Target, an oyster (Ostreidae) protein containing a von Hippel-Lindau tumour suppressor beta domain: MALASVNQGVEVRKSKKSVICSLIRFYNRTERGVDIIWLNYEGARVKYKTLQSYEFVDVNTYVGHPWIFLDVESGERLVVNLKSVYEPTTGWVPGQWPPIRKVVNITIPIYSLKDSCIRFFRKHLPKEKLDTLDLPGSLLQEMKERYDTPAIASGLRSSARVQDN

Starting binder, a nanobody: QVQLVESGGGLVQPGGSLRLSCAASGFTVFSWYVGWYRQAPGKQRELVARFSAFERPKYADSVKGRFTISGDNAKNTVYLQMNSLKPEDTAVYYCNAGDNFIGDPEYGRDYWGQGTQVTVSS

Predicted complex (target, then binder):
């Protein structure tokens, strides 16, 4: 993650020292395939598993270890409670019975109307044909710049992708 | 270094009992599972019983109510109490352990003992 700082204010997320255990069930509540990704002690992405639609997986991890969720097809960030990064906060103490496993629901982001339109056009119209749309020039330019970028979740832009470009 | 050493196998008549022991070293209990697998001639290794600090003991259906897994932290030993033994329980029994917490250095690695023979025959 060392090269993740770009002009968009990206926060580098990484795992903290492993002290408090956390027992999690990640549940894919979407129609999409989802990659479940742990951000390690250096902030690097480590894929744990791919969940098919409505599958779940039990994961044993630690409080303060961030997780992200990517749509397998598009690379888009999915969300937990409308946030694109999940950190376990529910601790488990060894010997405590019954063990409490926190269900964490992975869902699709809330898209603004503009974001939803851009997603629609990316699926149905080649980028070079955007100029055929009768739209204001500033909007067309924004659409061209965003055409190769996954849609941004409502209210927060996240660029935790590990890319040096 | 993780080491697992089984003992307690042997020959026993149907309906008899045996207690297997697995002496363990080199790991912490809270993040690790420990269990017993068995392999009969010509068959794949199958789970018999497993427990950990983070889940209830799990048993194969064929042994539920007859076998009990337990541990003794003072001796760093895991036991398999086998009661009401049947000829179909005849197999080599292996102790197994691994770390099941993402973020631990040993995550994803399995450790196995050498196995102990259990034979149930009249």
């Amino acid at each position: 993650m060392a090269l993740a700082s770009v002009n968009q204010g990206v926060e580098v997320r990484k795992s903290k020292k492993s002290v408090i255990c956390s027992l999690i069930r990640f549940y894919n509540r979407t129609e999409r395939g989802v990659d479940i990704i742990w951000l390690n002690y250096e902030g690097a992405r480590v894929k744990y598993k791919t969940l098919q639609s409505y599958e779940f997986v039990d994961v044993n991890t630690y409080v303060g270890h961030p997780w992200i969720f990517l749509d397998v097809e598009s690379g888009e960030r999915l969300v937990v409670n409308l946030k694109s990064v999940y950190e376990p906060t529910t601790g488990w103490v060894p010997g405590q019975w019954p063990p409490i496993r926190k269900v964490v629901n992975i869902t699709i982001p809330i898209y603004s109307l503009k974001d939803s339109c851009i997603r629609f056009f990316r699926k149905h119209l080649p980028k070079e044909k955007l100029d055929t749309l009768d739209l204001p020039g500033s909007l067309l330019q924004e659409m061209k710049e965003r055409y190769d970028t996954p849609a941004i979740a409502s209210g927060l832009r996240s660029s935790a992708r590990v890319q040096d470009n | 270094q993780v080491q697992l050493v089984e003992s307690g196998g042997g020959l026993v008549q149907p309906g008899g009992s045996l207690r297997l022991s697995c002496a363990a070293s080199g790991f912490t209990v809270f993040s690790w599972y420990v269990g017993w697998y068995r392999q009969a001639p010509g068959k794949q290794r199958e789970l018999v019983a497993r427990f950990s600090a983070f889940e209830r003991p799990k048993y194969a259906d064929s042994v539920k109510g007859r076998f009990t897994i337990s541990g003794d932290n003072a001796k760093n030993t895991v036991y398999l109490q086998m009661n009401s033994l049947k000829p179909e329980d005849t197999a080599v029994y292996y102790c197994n352990a691994g770390d099941n917490f993402i973020g631990d250095p040993e995550y994803g690695r399995d450790y196995w003992g050498q196995g102990t023979q259990v034979t149930v025959s009249s």

The target site combines strand residues, including Cys21, Leu23, Trp38, Tyr48, Asn60 to Tyr62 and Trp67, with loops bearing Tyr41, Trp92 to Arg101, and the C-terminal tail from Leu156. Numbering runs sequentially along each chain, without an antibody scheme.

All structures and binding effects here are computed, and none is measured. Each mutant is made from and compared with the reference, the best design so far, which is initially the starting nanobody.

## Mutant 1

Problem: How do Ala53Trp and Phe54Lys, neighbours in CDR2, affect binding?

Solution: Predicted binding is much weaker, and the mutant finds no reliable pose. In the reference, Ala53 only grazes the target, while Phe54 packs against target Leu23, Asn60 and Trp92. Lysine puts a charge on this largely nonpolar patch and tryptophan may crowd it, so either could be responsible.

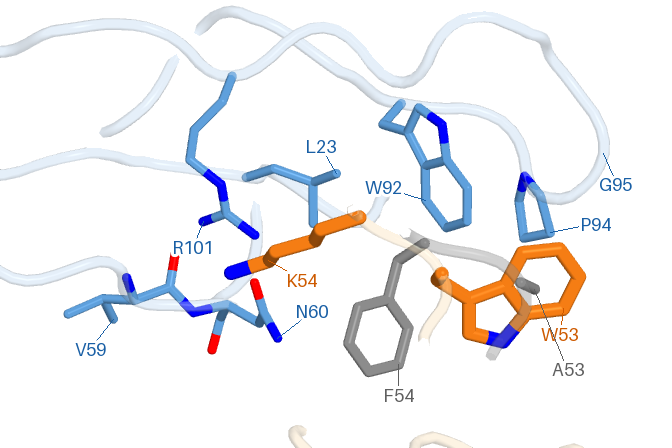
Phe54Lys and Ala53Trp, laid onto the reference pose near target Leu23, Asn60 and Trp92, with old side chains gray, new ones orange and target residues blue. Here and below, any dashes link polar atoms that lie close in one sampled model; a bond that most other predictions lack is treated as absent in the text.

## Mutant 2

Problem: What follows from Asn100Ser and Tyr107His in CDR3?

Solution: The pair makes predicted binding far weaker, leaving the pose uncertain. Asn100 hydrogen-bonds to target Asn60 through backbone, and Tyr107 just brushes target Tyr48. Serine could in principle keep such a bond, so these contacts do not explain the loss.

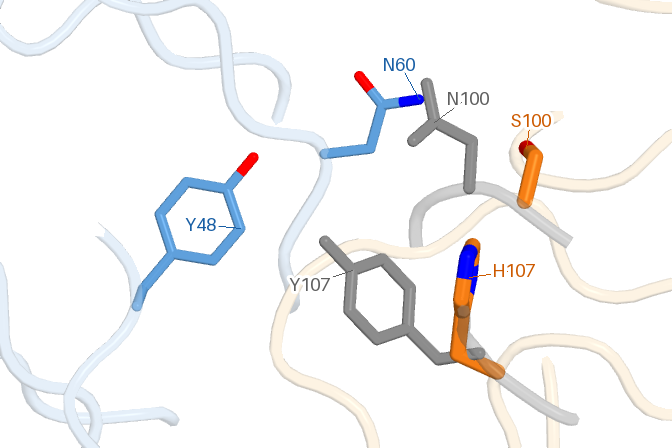
Asn100Ser and Tyr107His with target Tyr48 and Asn60.

## Mutant 3

Problem: What happens when CDR3 takes Phe101Gly and Tyr107Leu?

Solution: Much weaker binding is predicted, with no dependable placement. The Phe101 ring lies against target Cys21, Leu23, Asn60, Thr61 and Tyr62. Glycine removes that packing and loosens the loop, a likelier cause than changing the peripheral Tyr107, though the two are not separated.

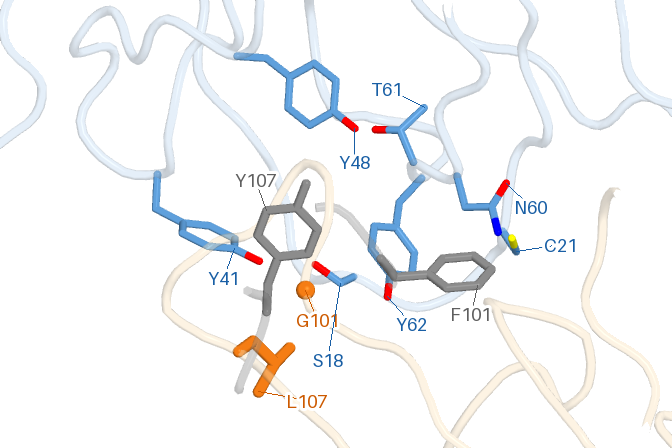
Phe101Gly and Tyr107Leu with target Cys21, Tyr48, Asn60 and Tyr62.

## Mutant 4

Problem: How does the binder respond to Arg56Asp in CDR2 with Phe101Tyr in CDR3?

Solution: Predicted binding becomes far weaker, and no clear pose emerges. Arg56 rests on target Trp97, which short, negative aspartate would cover poorly. Tyrosine keeps the ring at 101 but adds a hydroxyl that may lack room or a partner. Both explanations remain open.

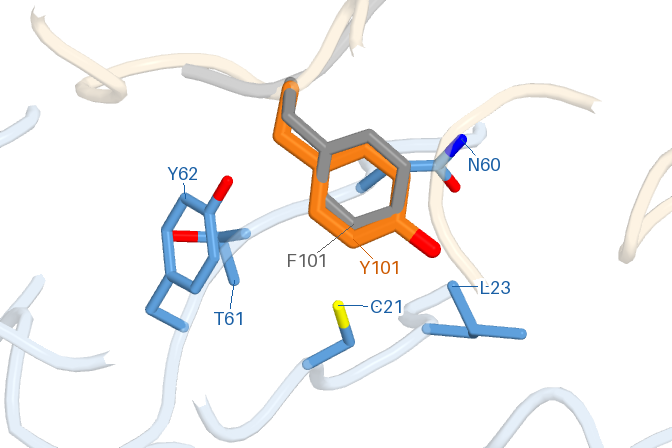
Phe101Tyr with target Cys21, Leu23, Asn60, Thr61 and Tyr62.

## Mutant 5

Problem: What is the combined effect of Phe30Tyr in CDR1, Glu55Val and Arg56Lys in CDR2, and Phe101Val in CDR3?

Solution: Together they give much weaker predicted binding and an unresolved pose. Phe30 packs on target Cys21 and Pro94, Glu55 hardly meets the target, and Arg56 leans on target Trp97. Valine seems too short to replace the Phe101 ring, but the other substitutions may contribute.

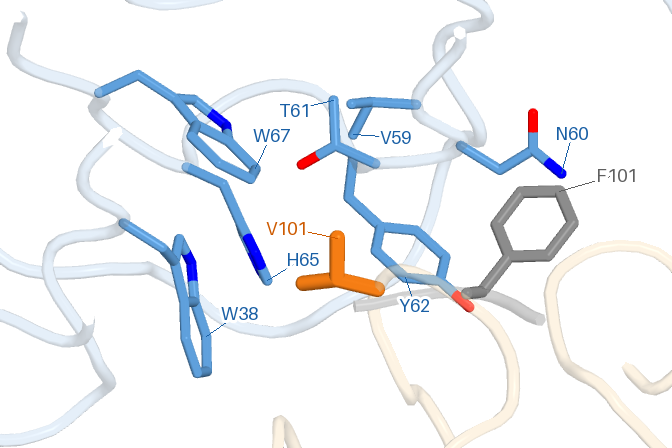
Phe101Val with target Asn60, Thr61, Tyr62 and Trp67.

## Mutant 6

Problem: What does Asp104Met do on its own in CDR3?

Solution: Predicted binding is far weaker, and the binder can no longer be placed reliably. Asp104 both packs against target Tyr62 and hydrogen-bonds to it. Methionine offers nonpolar surface but no carboxylate, suggesting that this spot needs a short polar partner.

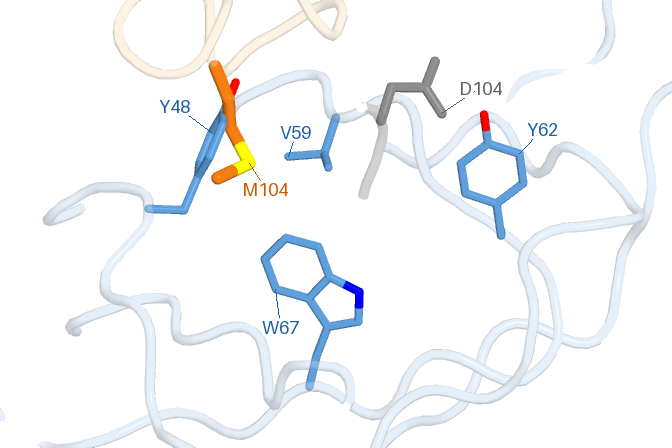
Asp104Met, laid onto the reference pose, with target Tyr48, Tyr62 and Trp67.

## Mutant 7

Problem: Where does pairing Arg56Lys with Ile102Pro, in CDR3, lead?

Solution: It leads to much weaker predicted binding without a trustworthy pose. Ile102 nestles among target Trp38, Tyr48 and Trp67 and forms a backbone-to-backbone hydrogen bond with target Asn60. Proline has no backbone NH and restricts the chain, so it plausibly disturbs both interactions. Lysine at 56 may also cover target Trp97 less well than arginine.

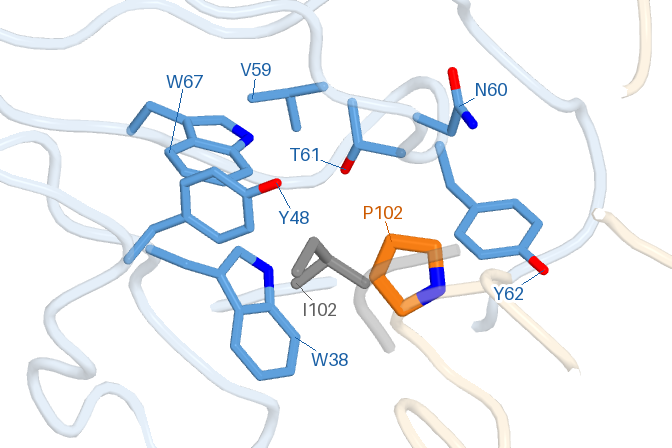
Ile102Pro, laid onto the reference pose, with target Trp38, Tyr48, Asn60 and Trp67.

## Mutant 8

Problem: How does a mutant with Ala53Glu, Phe54Leu, Arg56Lys and Tyr107Leu fare?

Solution: Its predicted binding is far weaker, and its position on the target is unclear. Leucine keeps position 54 hydrophobic but gives up the flat ring against target Trp92, while glutamate at 53 brings charge close by. The substitutions facing target Trp97 and Tyr48 prevent singling out either.

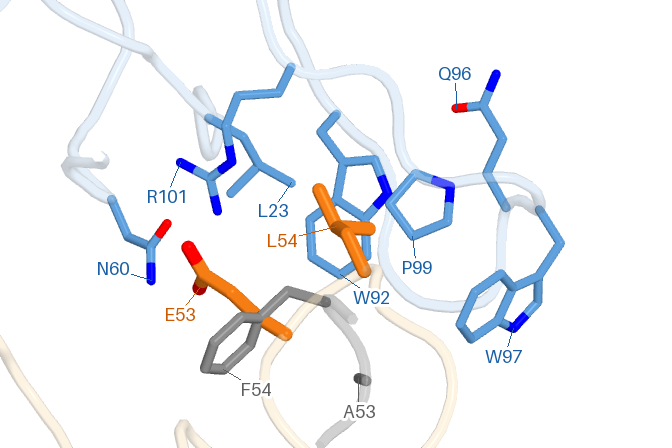
Phe54Leu and Ala53Glu, laid onto the reference pose, with target Leu23, Trp92 and Trp97.

## Mutant 9

Problem: What comes of Phe30Tyr together with Ile102Pro, Gly103Pro and Gly108Ser in CDR3?

Solution: The prediction is much weaker binding, with no settled pose. Gly103 makes a backbone hydrogen bond to target Tyr41, whereas Gly108 has no steady contact. Consecutive prolines probably distort the segment that meets target Asn60 and Tyr41, although no substitution is isolated.

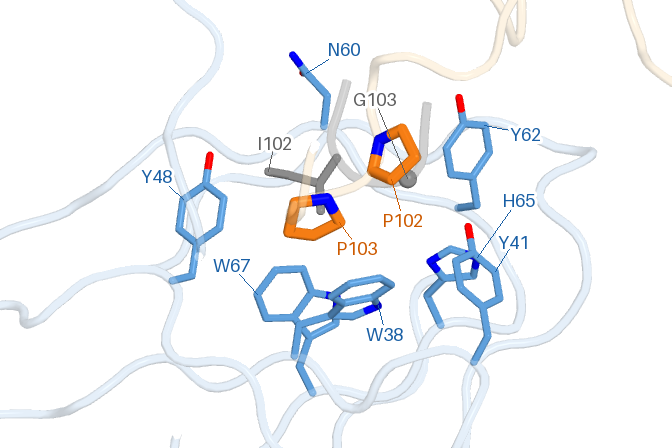
Ile102Pro and Gly103Pro with target Trp38, Tyr41, Asn60 and Trp67.

## Mutant 10

Problem: What does Phe54Trp do on its own in CDR2?

Solution: Predicted binding is stronger, and this mutant becomes the reference. Trp54 keeps the contacts with target Leu23, Asn60 and Trp92, and binder Ala53 and Phe101 now also pack on that tryptophan. The larger ring seems to consolidate an aromatic cluster, outweighing the loss of the backbone hydrogen bond between binder Asn100 and target Asn60.

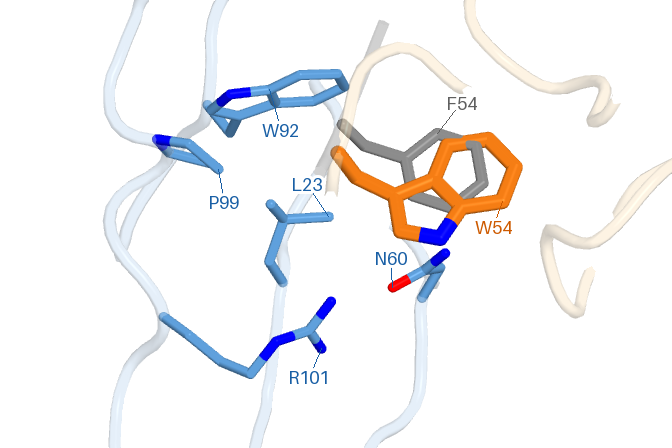
Phe54Trp with target Leu23, Asn60 and Trp92.

## Mutant 11

Problem: With Trp54 in place, what do Phe30Tyr and Ile102Pro do?

Solution: They leave predicted binding far weaker and the pose undetermined. In this reference, Ile102 packs on target Trp38, Thr61 and Trp67, with backbone hydrogen bonds to target Asn60 and Thr61. Proline is again the chemical suspect, but it always comes with other substitutions, here at the contact with target Cys21 and Pro94.

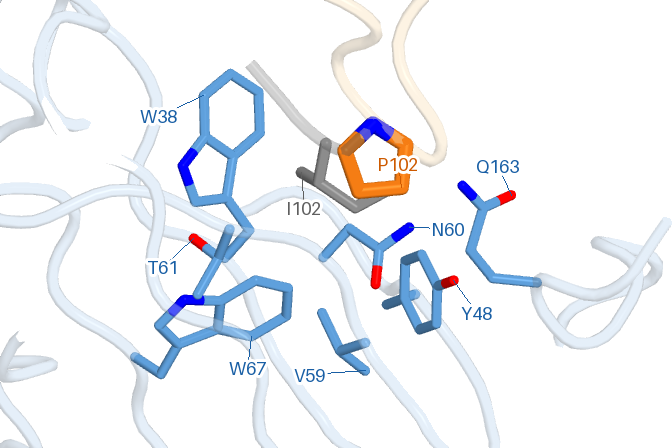
Ile102Pro with target Trp38, Asn60, Thr61 and Trp67.

## Mutant 12

Problem: How does Phe101Met alone change the picture?

Solution: Predicted binding is much weaker, although a pose is still obtained. Met101 keeps target Cys21, Asn60, Thr61 and Tyr62 but loses target Leu23 and Trp92, the residues also met by binder Trp54. Hydrophobicity alone appears insufficient: a broad, rigid ring probably joins the two patches as a flexible chain cannot.

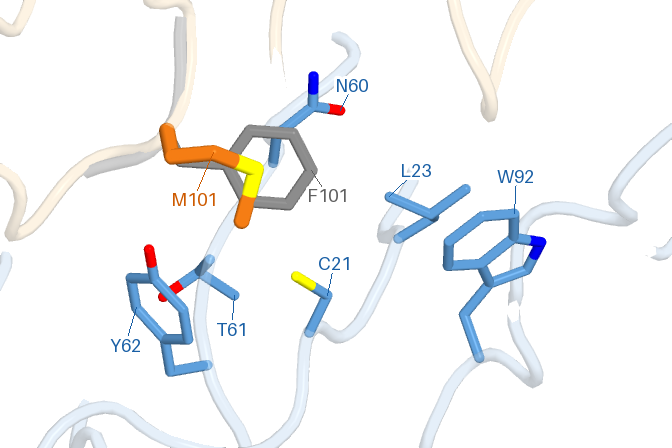
Phe101Met with target Cys21, Leu23, Tyr62 and Trp92.

## Mutant 13

Problem: What results from Trp54Phe combined with Asp104Glu?

Solution: Far weaker predicted binding results, with no reliable placement. Reverting position 54 shrinks the ring against target Trp92, yet the starting design holds a pose with Phe54 and differs from this mutant only at 104. That implicates glutamate, which keeps the charge but is probably too long for the hydrogen bond to target Tyr62.

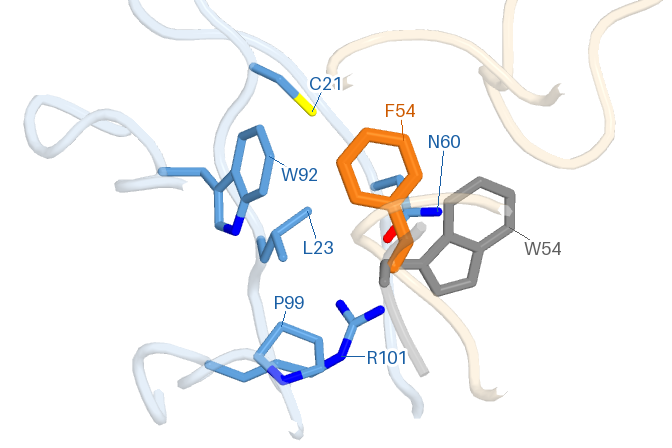
Trp54Phe with target Leu23, Asn60 and Trp92.

## Mutant 14

Problem: What is the effect of Gly103Leu by itself?

Solution: Predicted binding turns much weaker, and a clear pose is lost. Gly103 reaches target Tyr41 through a backbone hydrogen bond. Leucine may crowd the nearby aromatic residues of the target, or disfavor a backbone shape that glycine adopts easily.

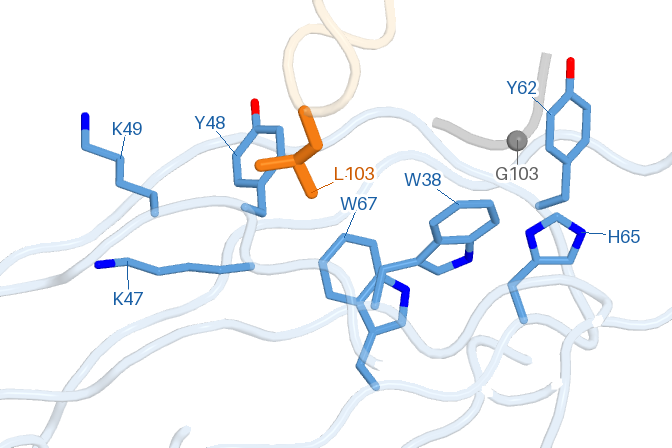
Gly103Leu, laid onto the reference pose, with target Trp38, Tyr48, His65 and Trp67.

## Mutant 15

Problem: How do Phe101Leu and Gly103Ile act together?

Solution: This mutant has far weaker predicted binding and no dependable pose. Leucine removes the ring spanning target Tyr62 and Trp92, and isoleucine adds a branched side chain where the backbone meets target Tyr41. Mutants 12 and 14 suggest that either could suffice.

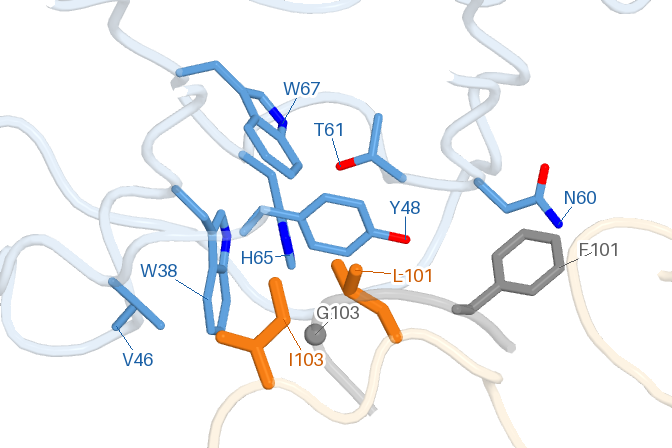
Phe101Leu and Gly103Ile with target Trp38, Tyr48, Asn60 and Trp67.

## Mutant 16

Problem: What happens with Phe30Tyr, Ala53Gly, Glu55Asp and Arg56Tyr?

Solution: Stronger binding is predicted, and all four pass into the new reference. The pose shifts. Position 30 keeps target Pro94 and trades Cys21 for Gly95. Gly53 only skims target Trp92, Asp55 stays marginal, and Tyr56 takes over the packing on target Trp97, a natural partner for an aromatic ring.

New contacts also appear at the target's tail: binder Tyr37 packs on Arg161, binder Asn96 hydrogen-bonds to it, and binder Ile102 reaches Leu156. The gain may lie in this reseating, and no single substitution can be credited.

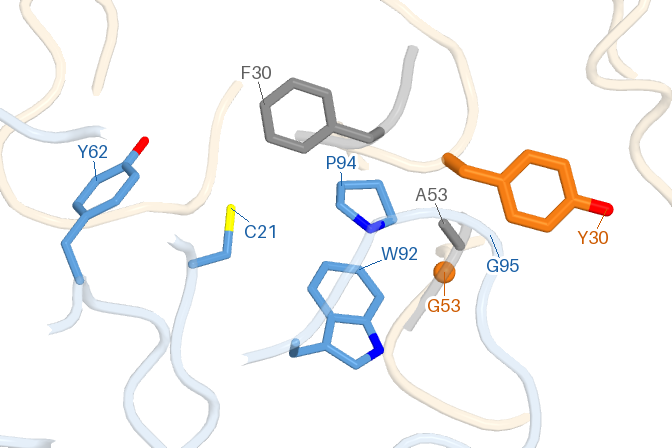
Phe30Tyr and Ala53Gly with target Cys21, Trp92, Pro94 and Gly95.

## Mutant 17

Problem: What do Tyr30Phe in CDR1 and Asp99Gln in CDR3 bring?

Solution: They make predicted binding stronger, and both enter the reference. Phe30 packs on target Pro94 and Gly95 as tyrosine does, so the hydroxyl seems dispensable. Position 99 stays peripheral, brushing target Tyr62 and Ala160 instead of Ser159. Binder Asn100 gains a hydrogen bond to target Asn60 and Ile102 a backbone one to target Thr61, while Asn96 loses its bond to target Arg161. CDR3 may sit better, but which substitution helps is unresolved.

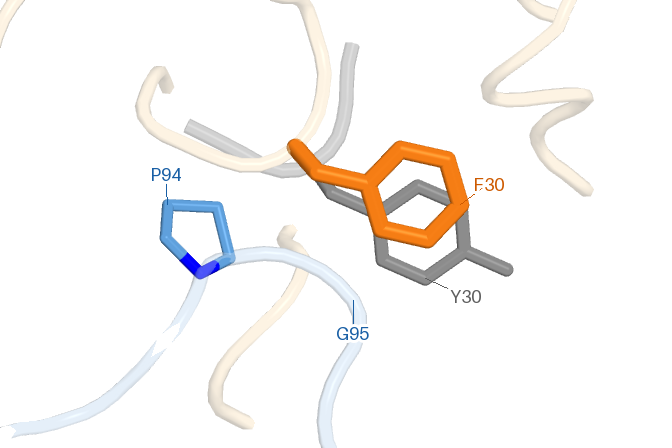
Tyr30Phe with target Pro94 and Gly95.

## Mutant 18

Problem: How does CDR3 respond to Gly98Ser, Asn100His, Tyr107Lys and Asp110Tyr?

Solution: Predicted binding is much weaker, and the pose becomes uncertain. Gly98 hardly touches the target, but Asn100 hydrogen-bonds to target Asn60. Tyr107 now packs on target Leu156, with a backbone hydrogen bond to Arg157, and Asp110 packs on target Ala160 and forms a salt bridge with Arg161. Removing that acid and adding lysine beside an arginine-rich stretch are both plausible causes.

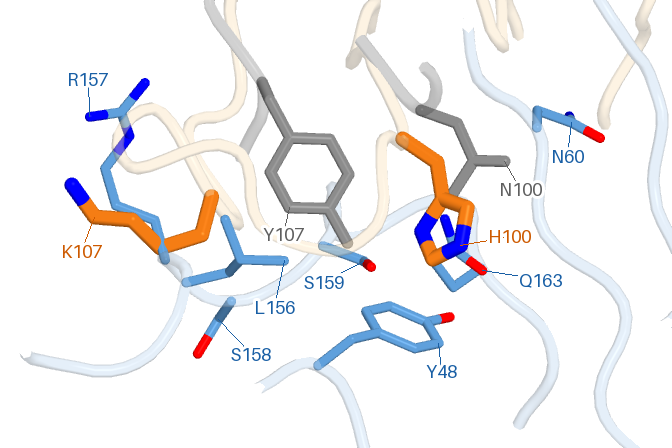
Asn100His and Tyr107Lys, laid onto the reference pose, with target Asn60, Leu156 and Arg157.

## What the target wants

The best design is mutant 17: QVQLVESGGGLVQPGGSLRLSCAASGFTVFSWYVGWYRQAPGKQRELVARFSGWDYPKYADSVKGRFTISGDNAKNTVYLQMNSLKPEDTAVYYCNAGQNFIGDPEYGRDYWGQGTQVTVSS

It carries Ala53Gly, Phe54Trp, Glu55Asp, Arg56Tyr and Asp99Gln. Its predicted binding is much stronger than that of the starting nanobody, and its modelled interface is confident.

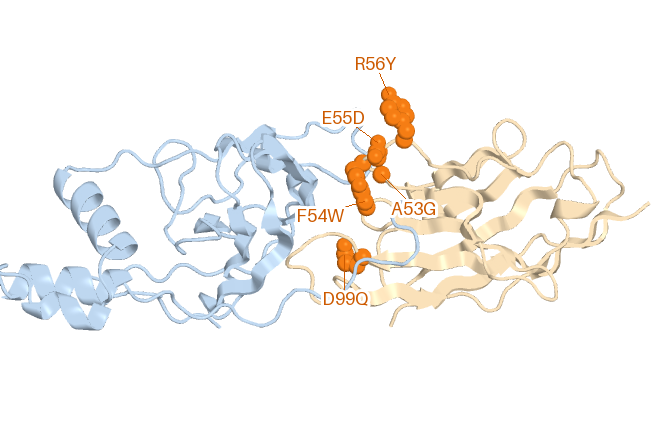
The final complex, with the target pale blue, the binder pale orange and side chains that differ from the start as orange spheres.

The predictions favor an aromatic core, with binder Trp54 and Phe101 sharing target Leu23, Asn60 and Trp92. Along the target's strands they favor isoleucine at 102, with its backbone free to bond to target Asn60 and Thr61, glycine at 103, and aspartate at 104 facing target Tyr62. Single-substitution comparisons support the choices at 54, 101, 103 and 104.

With less certainty, they favor Asn100 against target Asn60, and rings at 30 and 56 against target Pro94 and Trp97. In the final model, the target's tail takes packing from binder Tyr33, Tyr37, Tyr107 and Trp112, along with complementary charges: binder Asp110 pairs with Arg161, and binder Arg50 and Lys58 with Asp164. Binder Arg109 lies near the like-charged target Arg157, and changing it remains untested.

The predictions argue against losing the ring at 101, adding bulk at 103, or using a longer side chain at 104. Proline at 102 and nonaromatic residues at 54 also look unfavorable, though they appear only alongside other substitutions.